The surface covered by this 71-residue minibinder is made of two helices and their adjoining loops, where a proline and an isoleucine lie among polar and charged side chains. It belongs to a DNA repair protein, the methylated-DNA--[protein]-cysteine S-methyltransferase from Lactobacillales. All structures here are predicted, and every binding outcome is computed from them rather than measured.

Target sequence: MTVLTKIDTPLGVMIAASDKVALTGLWFEGQKYECAFVKNPEWDDSLALWDSVKTWINQYYHEKTPGTPLFSIAYEGGTPFQQSVWNTLLEIPFGEVWTYNEVTHRVSEKIGRKTSPRAVANAIGKNPIALLVPCHRVVATTGKLTGFAGGLNRKTTLLQLEGHQIQGDTVIHNEA

Starting binder: SKRLKRIDDGDIAELYAKIDEFLRSEGVPPEDEAKTAPYFDAWEARLGREGPQENVDAFVDVFVEVFRALQ

Modelled complex:
Amino acid sequence: MTVLTKIDTPLGVMIAASDKVALTGLWFEGQKYECAFVKNPEWDDSLALWDSVKTWINQYYHEKTPGTPLFSIAYEGGTPFQQSVWNTLLEIPFGEVWTYNEVTHRVSEKIGRKTSPRAVANAIGKNPIALLVPCHRVVATTGKLTGFAGGLNRKTTLLQLEGHQIQGDTVIHNEA
Amino acid sequence: SKRLKRIDDGDIAELYAKIDEFLRSEGVPPEDEAKTAPYFDAWEARLGREGPQENVDAFVDVFVEVFRALQ
Repeated sequence: MTVLTKIDTPLGVMIAASDKVALTGLWFEGQKYECAFVKNPEWDDSLALWDSVKTWINQYYHEKTPGTPLFSIAYEGGTPFQQSVWNTLLEIPFGEVWTYNEVTHRVSEKIGRKTSPRAVANAIGKNPIALLVPCHRVVATTGKLTGFAGGLNRKTTLLQLEGHQIQGDTVIHNEA
Repeated sequence: SKRLKRIDDGDIAELYAKIDEFLRSEGVPPEDEAKTAPYFDAWEARLGREGPQENVDAFVDVFVEVFRALQ
């Protein structure tokens, strides 16, 4: 059974989903694909897991070096291809960006066959666990942000929080 | 039904390697993207409808079923 809660964050309310064991979803309220894999949910603010999730989110926004989560994540859906993409996103360190082409190359290595940036971008956009699976850390080869299910304003802010400089819609290389 | 809640990189490598072995046993070179793409497209579409499978072998079984259906 899937349970939901709302979490206040500096970038708006997020909806968190859990199967009572792991975090299975985290979306900005109103984002594309919000609750995409959720079936017959109940709202239940009392789950102890929520405190650990809120602690991690607070560390992310305020301490800039969030530790390893004290909770598990799991996917309620997603094909092996989609999950290979999401697993690749987990490798992108805080404060770095990878290009869609670099993610595509790594996915191709994991699955042992060629894929395309378009297929990879489609899977990135369907990421069910925002922030923890860091789809916001993927940009075009030019540095353009291009898209984010939570909106480009939020993507800009997340990347700036992680130490990047953004000019217009583009990450510029500017080591502090 | 049970689900493989998270497919790690080892599971992914095993899954695709087993599919490659199956394709070779059927006389289909796995590296021939033109010949294999329809099977992978149908597999992904079916998995999109059915969702996660119990384990790696169950994901492979869906591929085999799709392959057989397209013969």

Each design applies one or more substitutions to the template, meaning the best binder so far, and is compared with it. The starting binder is the first template.

## Design 1: A13G/F40I/L47V

Predicted affinity following A13G/F40I/L47V turns out lower. In the binder's second helix, I40 still rests against target R113, while the shorter V47 shifts from target P80 to T79. Binder D20 gains a salt bridge to target R113, but binder E33 leaves target K114. G13 stays peripheral and may loosen the first helix, though the three effects cannot be separated.

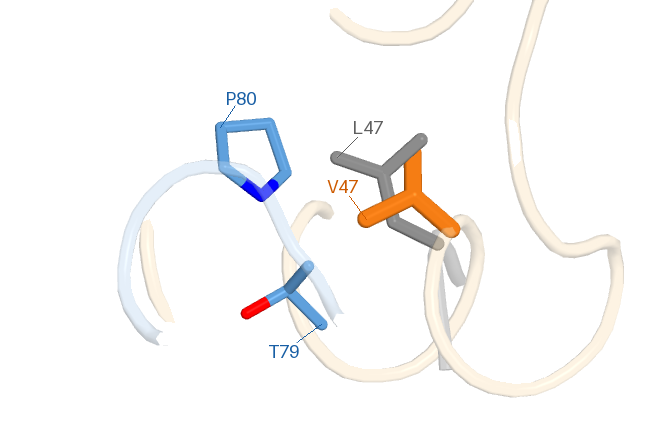
L47V beside target T79 and P80, with the old side chain in gray, the new one in orange and target residues in blue. Throughout, dashed lines are the polar contacts of just the one model drawn; some don't hold up in repeat predictions, and the text doesn't count them.

## Design 2: E33K

In modelled binding, the E33K variant is severely impaired. In the template, E33 on the second helix lies against target K114, whereas the variant has no reliable docked position. Reversing the charge probably brings repulsion from the basic target loop that carries R113 and K114.

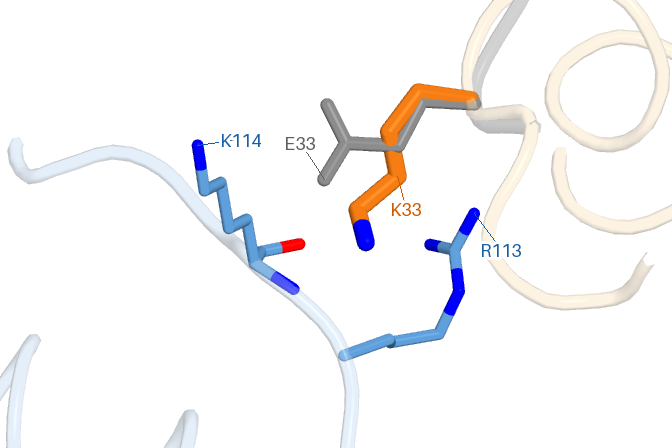
E33K overlaid on the template's pose, near target R113 and K114.

## Design 3: K5R

If K5R is applied to the binder, binding is expected to stay about level. K5, in the N-terminal loop, forms a salt bridge with target D19 and a backbone-to-backbone hydrogen bond with target Y75, while R5 only grazes target Q83. The contacts do not explain why these losses cost so little. The template keeps K5.

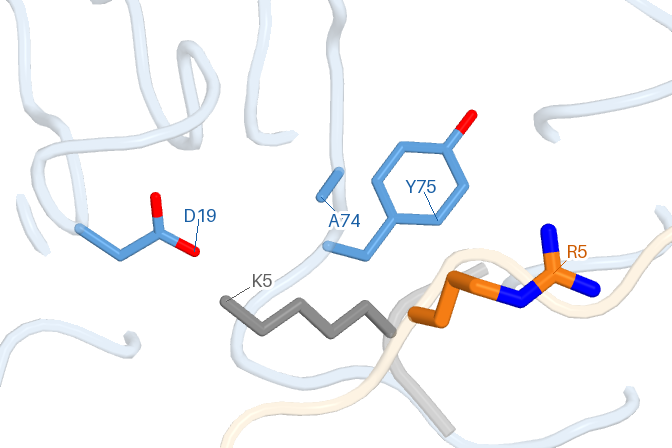
K5R with target D19, A74 and Y75.

## Design 4: Y16N/F59E

Predicted affinity for the Y16N/F59E variant drops sharply. Y16, on the binder's first helix, covers target I111 and R113, and F59, on its third, meets target P80. With both rings replaced, no convincing complex emerges. Lost nonpolar surface or a new charge near the proline could be responsible.

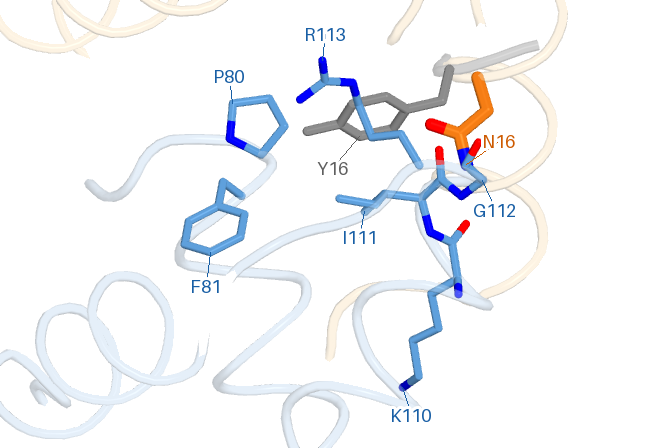
Y16N overlaid on the template's pose, with target P80, F81 and K110 through R113.

## Design 5: F40Q

Set against the template, the F40Q variant is predicted to be a much weaker binder. The ring of binder F40 lies against target R113, and with glutamine the binder cannot be placed reliably. Arginine offers a flat guanidinium group and an aliphatic stem, which plausibly suit a nonpolar neighbor better than a flexible amide.

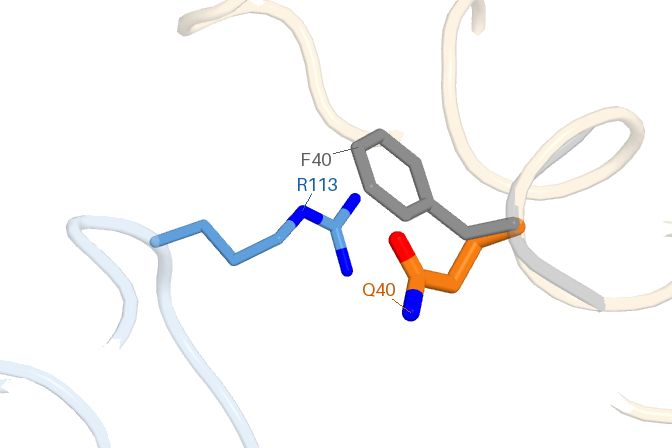
F40Q overlaid on the template's pose, beside target R113.

## Design 6: L47R

In the L47R variant, the binder's computed hold on the target is far weaker. L47 joins binder L15, W43 and F59 around target P80, but the variant yields no dependable binding mode. A charged group is probably costly to accommodate in this hydrophobic cluster.

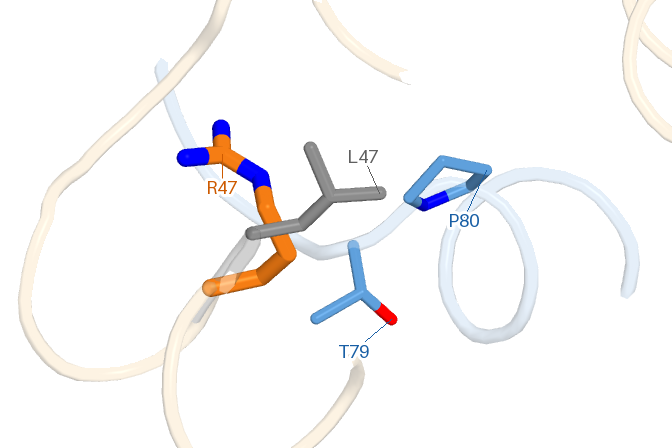
L47R with target T79 and P80.

## Design 7: Y16D/E33D

Modelled affinity after Y16D/E33D turns out much lower. The template touches target I111 and R113 through Y16, and target K114 through E33, while the variant's placement is uncertain. Losing the ring is chemically more drastic than shortening an acid, but neither substitution is tested alone.

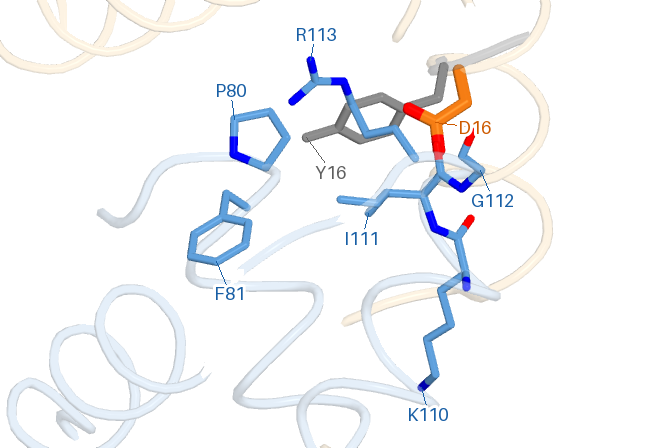
Y16D superimposed on the template's pose, among target P80, F81, I111 and R113.

## Design 8: F40S

As to predicted binding, the F40S variant is badly impaired. Serine offers little to replace the ring against target R113, and no well-defined complex results. Both polar replacements at binder position 40 behave this way, whereas isoleucine keeps the contact in design 1, suggesting a need for nonpolar bulk.

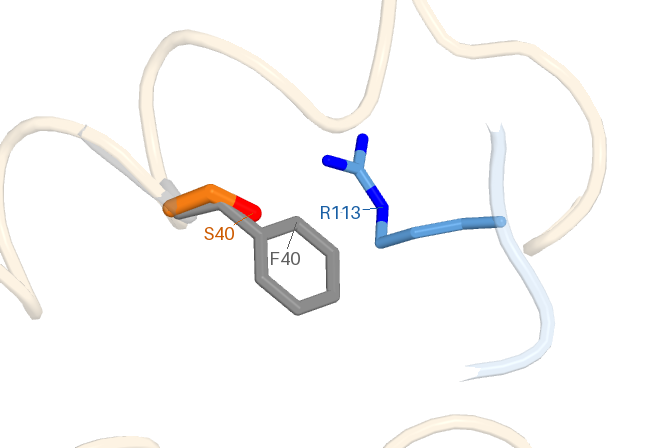
F40S superimposed on the template's pose, next to target R113.

## Design 9: I12F

With I12F applied, binding is predicted to go down. I12, on the first helix, sits against target S84, K110 and I111. Phenylalanine keeps these partners and adds target P80 and Q83, while binder R6 and D9 gain hydrogen bonds to target N87.

The binder's second helix, however, loses the E33 contact with target K114 and the hydrogen bonds from T36 to target R113 and from E44 to target T79. The larger ring may act as a wedge, gaining contacts locally at the expense of the wider fit.

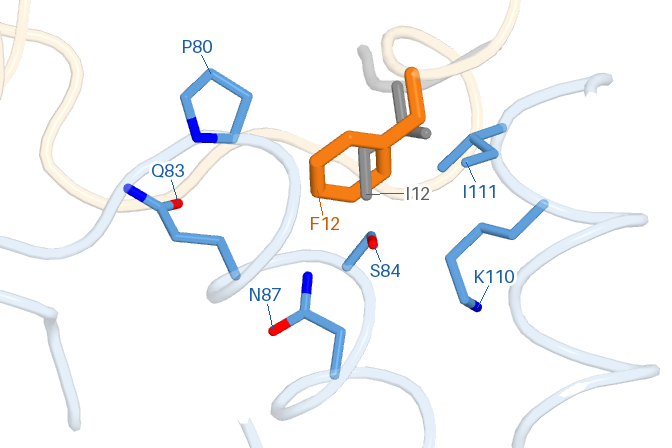
I12F among target P80, Q83, S84, N87, K110 and I111.

## Design 10: R3Y/E33R/E44H

Computed affinity for the R3Y/E33R/E44H variant falls steeply. In the template, loop residue R3 forms a salt bridge with target E76, E33 meets target K114, and E44 hydrogen-bonds to target T79. The variant has no trustworthy bound arrangement. E33R repeats the charge reversal of design 2 and may be enough to account for this, although the other substitutions could contribute.

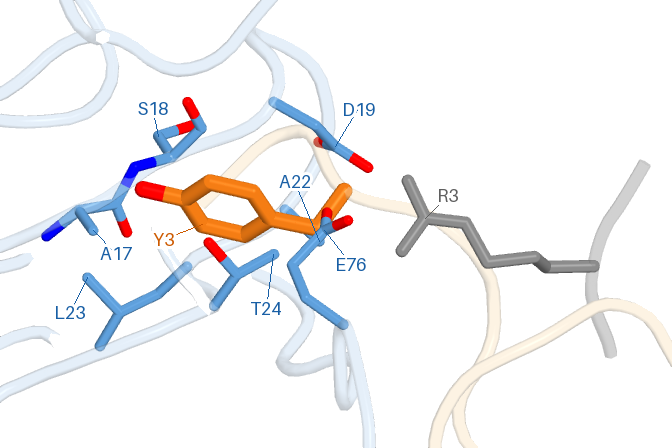
R3Y overlaid on the template's pose, with target residues including D19 and E76.

## Design 11: D11E/D20R/F59Q

Compared with the template, D11E/D20R/F59Q is modelled as a far stronger binder. On the first helix, D20 has no stable partner, whereas R20 reaches target G112 and hydrogen-bonds to the backbone of target I111 and G112. Arginine's length and hydrogen-bond donors suit the carbonyls exposed where a helix ends.

Binder position 11 has no lasting target contact before or after, and Q59 only brushes target P80, which F59 covered more fully. R20 is thus the likeliest source of the gain, though it is not tested alone. All three substitutions pass into the template.

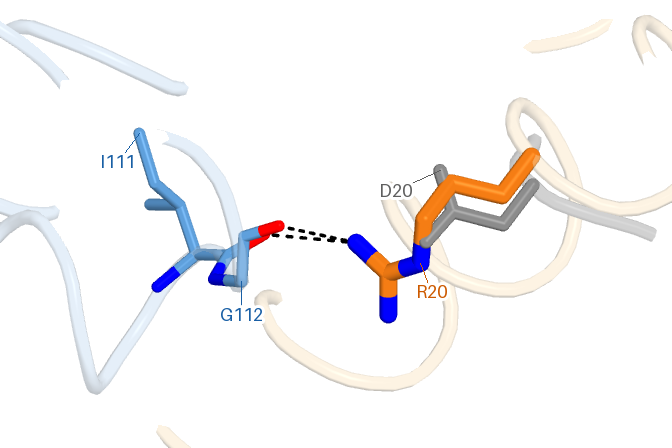
D20R beside target I111 and G112.

## Design 12: I7N/D9Y

The binder's predicted grip is much weaker in the I7N/D9Y variant. Loop residue I7 lies against target Q83, and its backbone hydrogen-bonds to target Q83 and N87; N7 makes only glancing contact. On the first helix, D9 forms a salt bridge with target K110, whereas Y9 lies along target G78, T79, P80 and Q83, bonding to the G78 backbone.

Binder Y16 also moves to target P80 and F81, binder R20 loses its bond to target G112, and binder E33 parts from target K114. The whole binder appears to shift, and the template is retained.

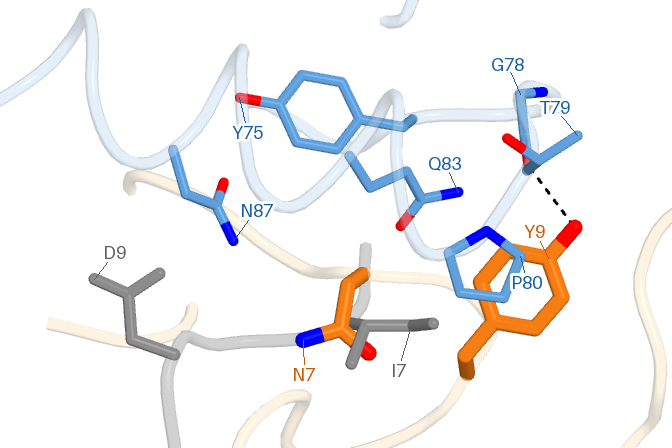
I7N and D9Y with target Y75, G78, T79, P80, Q83 and N87, the template overlaid on the new pose.

## Design 13: I7L/E33A

Affinity following I7L/E33A comes out lower in the prediction. L7 preserves the backbone bonds to target Q83 and N87, though its packing moves from Q83 to P80. A33 no longer reaches target K114, and binder T36 loses its hydrogen bond to target R113. Looser attachment to this basic loop is a plausible cause, but I7L may share in it.

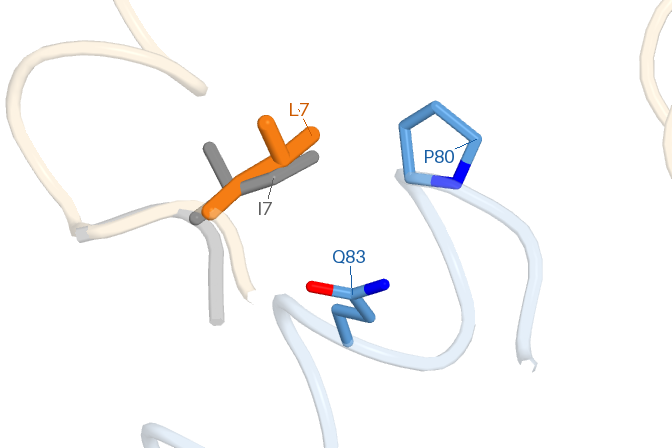
I7L with target P80 and Q83.

## Design 14: L4I/A13L/L47K

In computed binding, the L4I/A13L/L47K variant is heavily impaired. Binder L4 and A13 hardly meet the target, whereas I4 contacts target P69 and I73, and L13 contacts target K110. K47 still lies against target P80, but binder I7 loses its packing with target Q83, and binder T36 its bond to target R113. As in design 6, charge beside the proline is a reasonable suspect, although here it is not isolated.

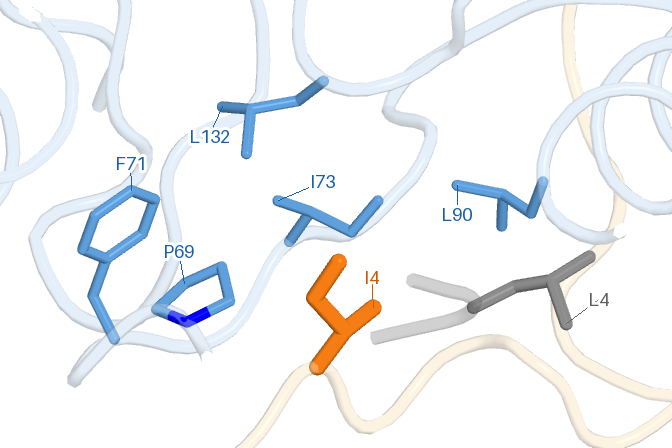
L4I with target P69, F71, I73, L90 and L132, the template overlaid on the new pose.

## Design 15: G48E

If G48E is applied, binding is expected to go up. G48, on the second helix, scarcely reaches target T79. Glutamate adds a hydrogen bond to target Q82 and a salt bridge to target K126, while binder Q59 settles against target P80. The carboxylate appears to complement this polar site, and replacing glycine may also steady the helix. G48E joins the template.

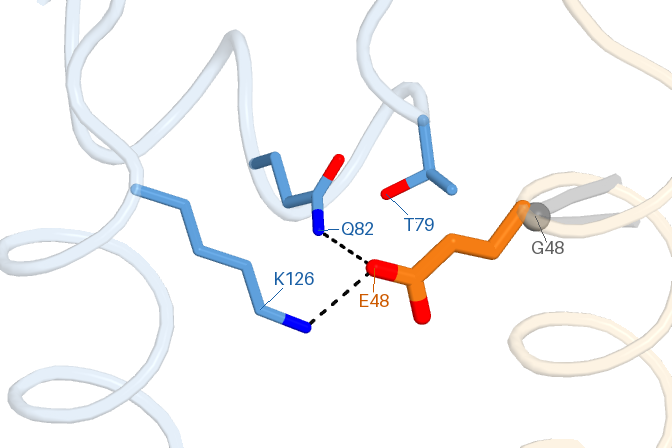
G48E with target T79, Q82 and K126.

## Design 16: R6S/D8T

Predicted affinity for the R6S/D8T variant rises. In the N-terminal loop, R6 leans on target Y75, while the smaller S6 contacts target A74 as well and hydrogen-bonds to the Y75 backbone. T8, like D8, only skims target N87. The backbone of binder K5 gains a bond to target Q83, and binder Q59 withdraws from target P80. Closer seating of the loop may explain the gain, which belongs to the pair. Both substitutions are kept.

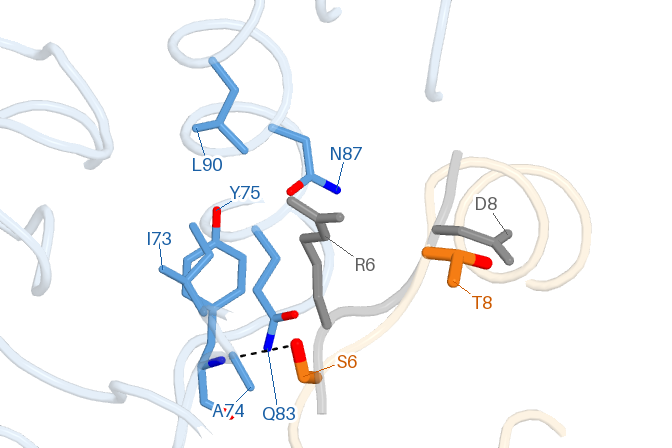
R6S and D8T with target residues including A74, Y75, Q83 and N87.

## The resulting interface

Design 16 is the best overall and is predicted to bind far better than the starting binder, from which it differs by R6S/D8T/D11E/D20R/G48E/F59Q.

Final binder: SKRLKSITDGEIAELYAKIREFLRSEGVPPEDEAKTAPYFDAWEARLEREGPQENVDAQVDVFVEVFRALQ

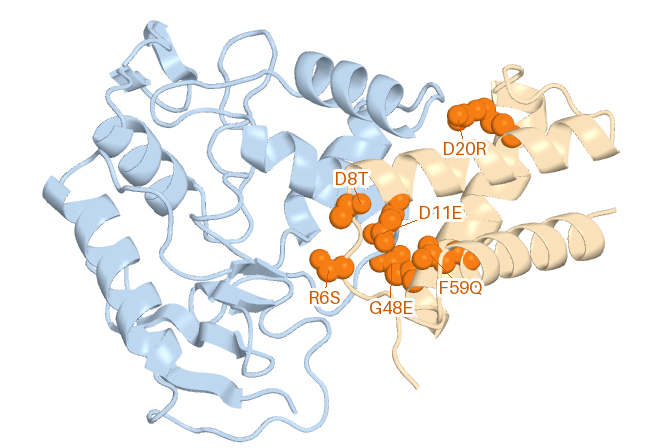
The whole final complex, with the target in pale blue, the binder in pale orange and side chains that differ from the start as orange spheres.

The predictions favor a nonpolar enclosure for target P80, supplied by binder I7, L15, W43 and L47, while position 59 can accept glutamine. They also favor isoleucine over phenylalanine at binder position 12, and retention of the rings at Y16 and F40, facing target I111 and R113 respectively. The evidence for Y16 comes only from combined substitutions.

Around this center, the preferred designs match the target's polar groups. Binder acids D9, E33 and E48 face target K110, K114 and K126, and binder T36 and E44 hydrogen-bond to target R113 and T79. Exposed target backbone is met by a long donor at binder position 20 and a small polar residue at position 6.

The changes to avoid in the binder, by these predictions, are positive charge at position 33 or 47, polar replacements at position 40 and probably at 7 and 16, and added bulk that wins local contacts while dislodging the second helix from its partners.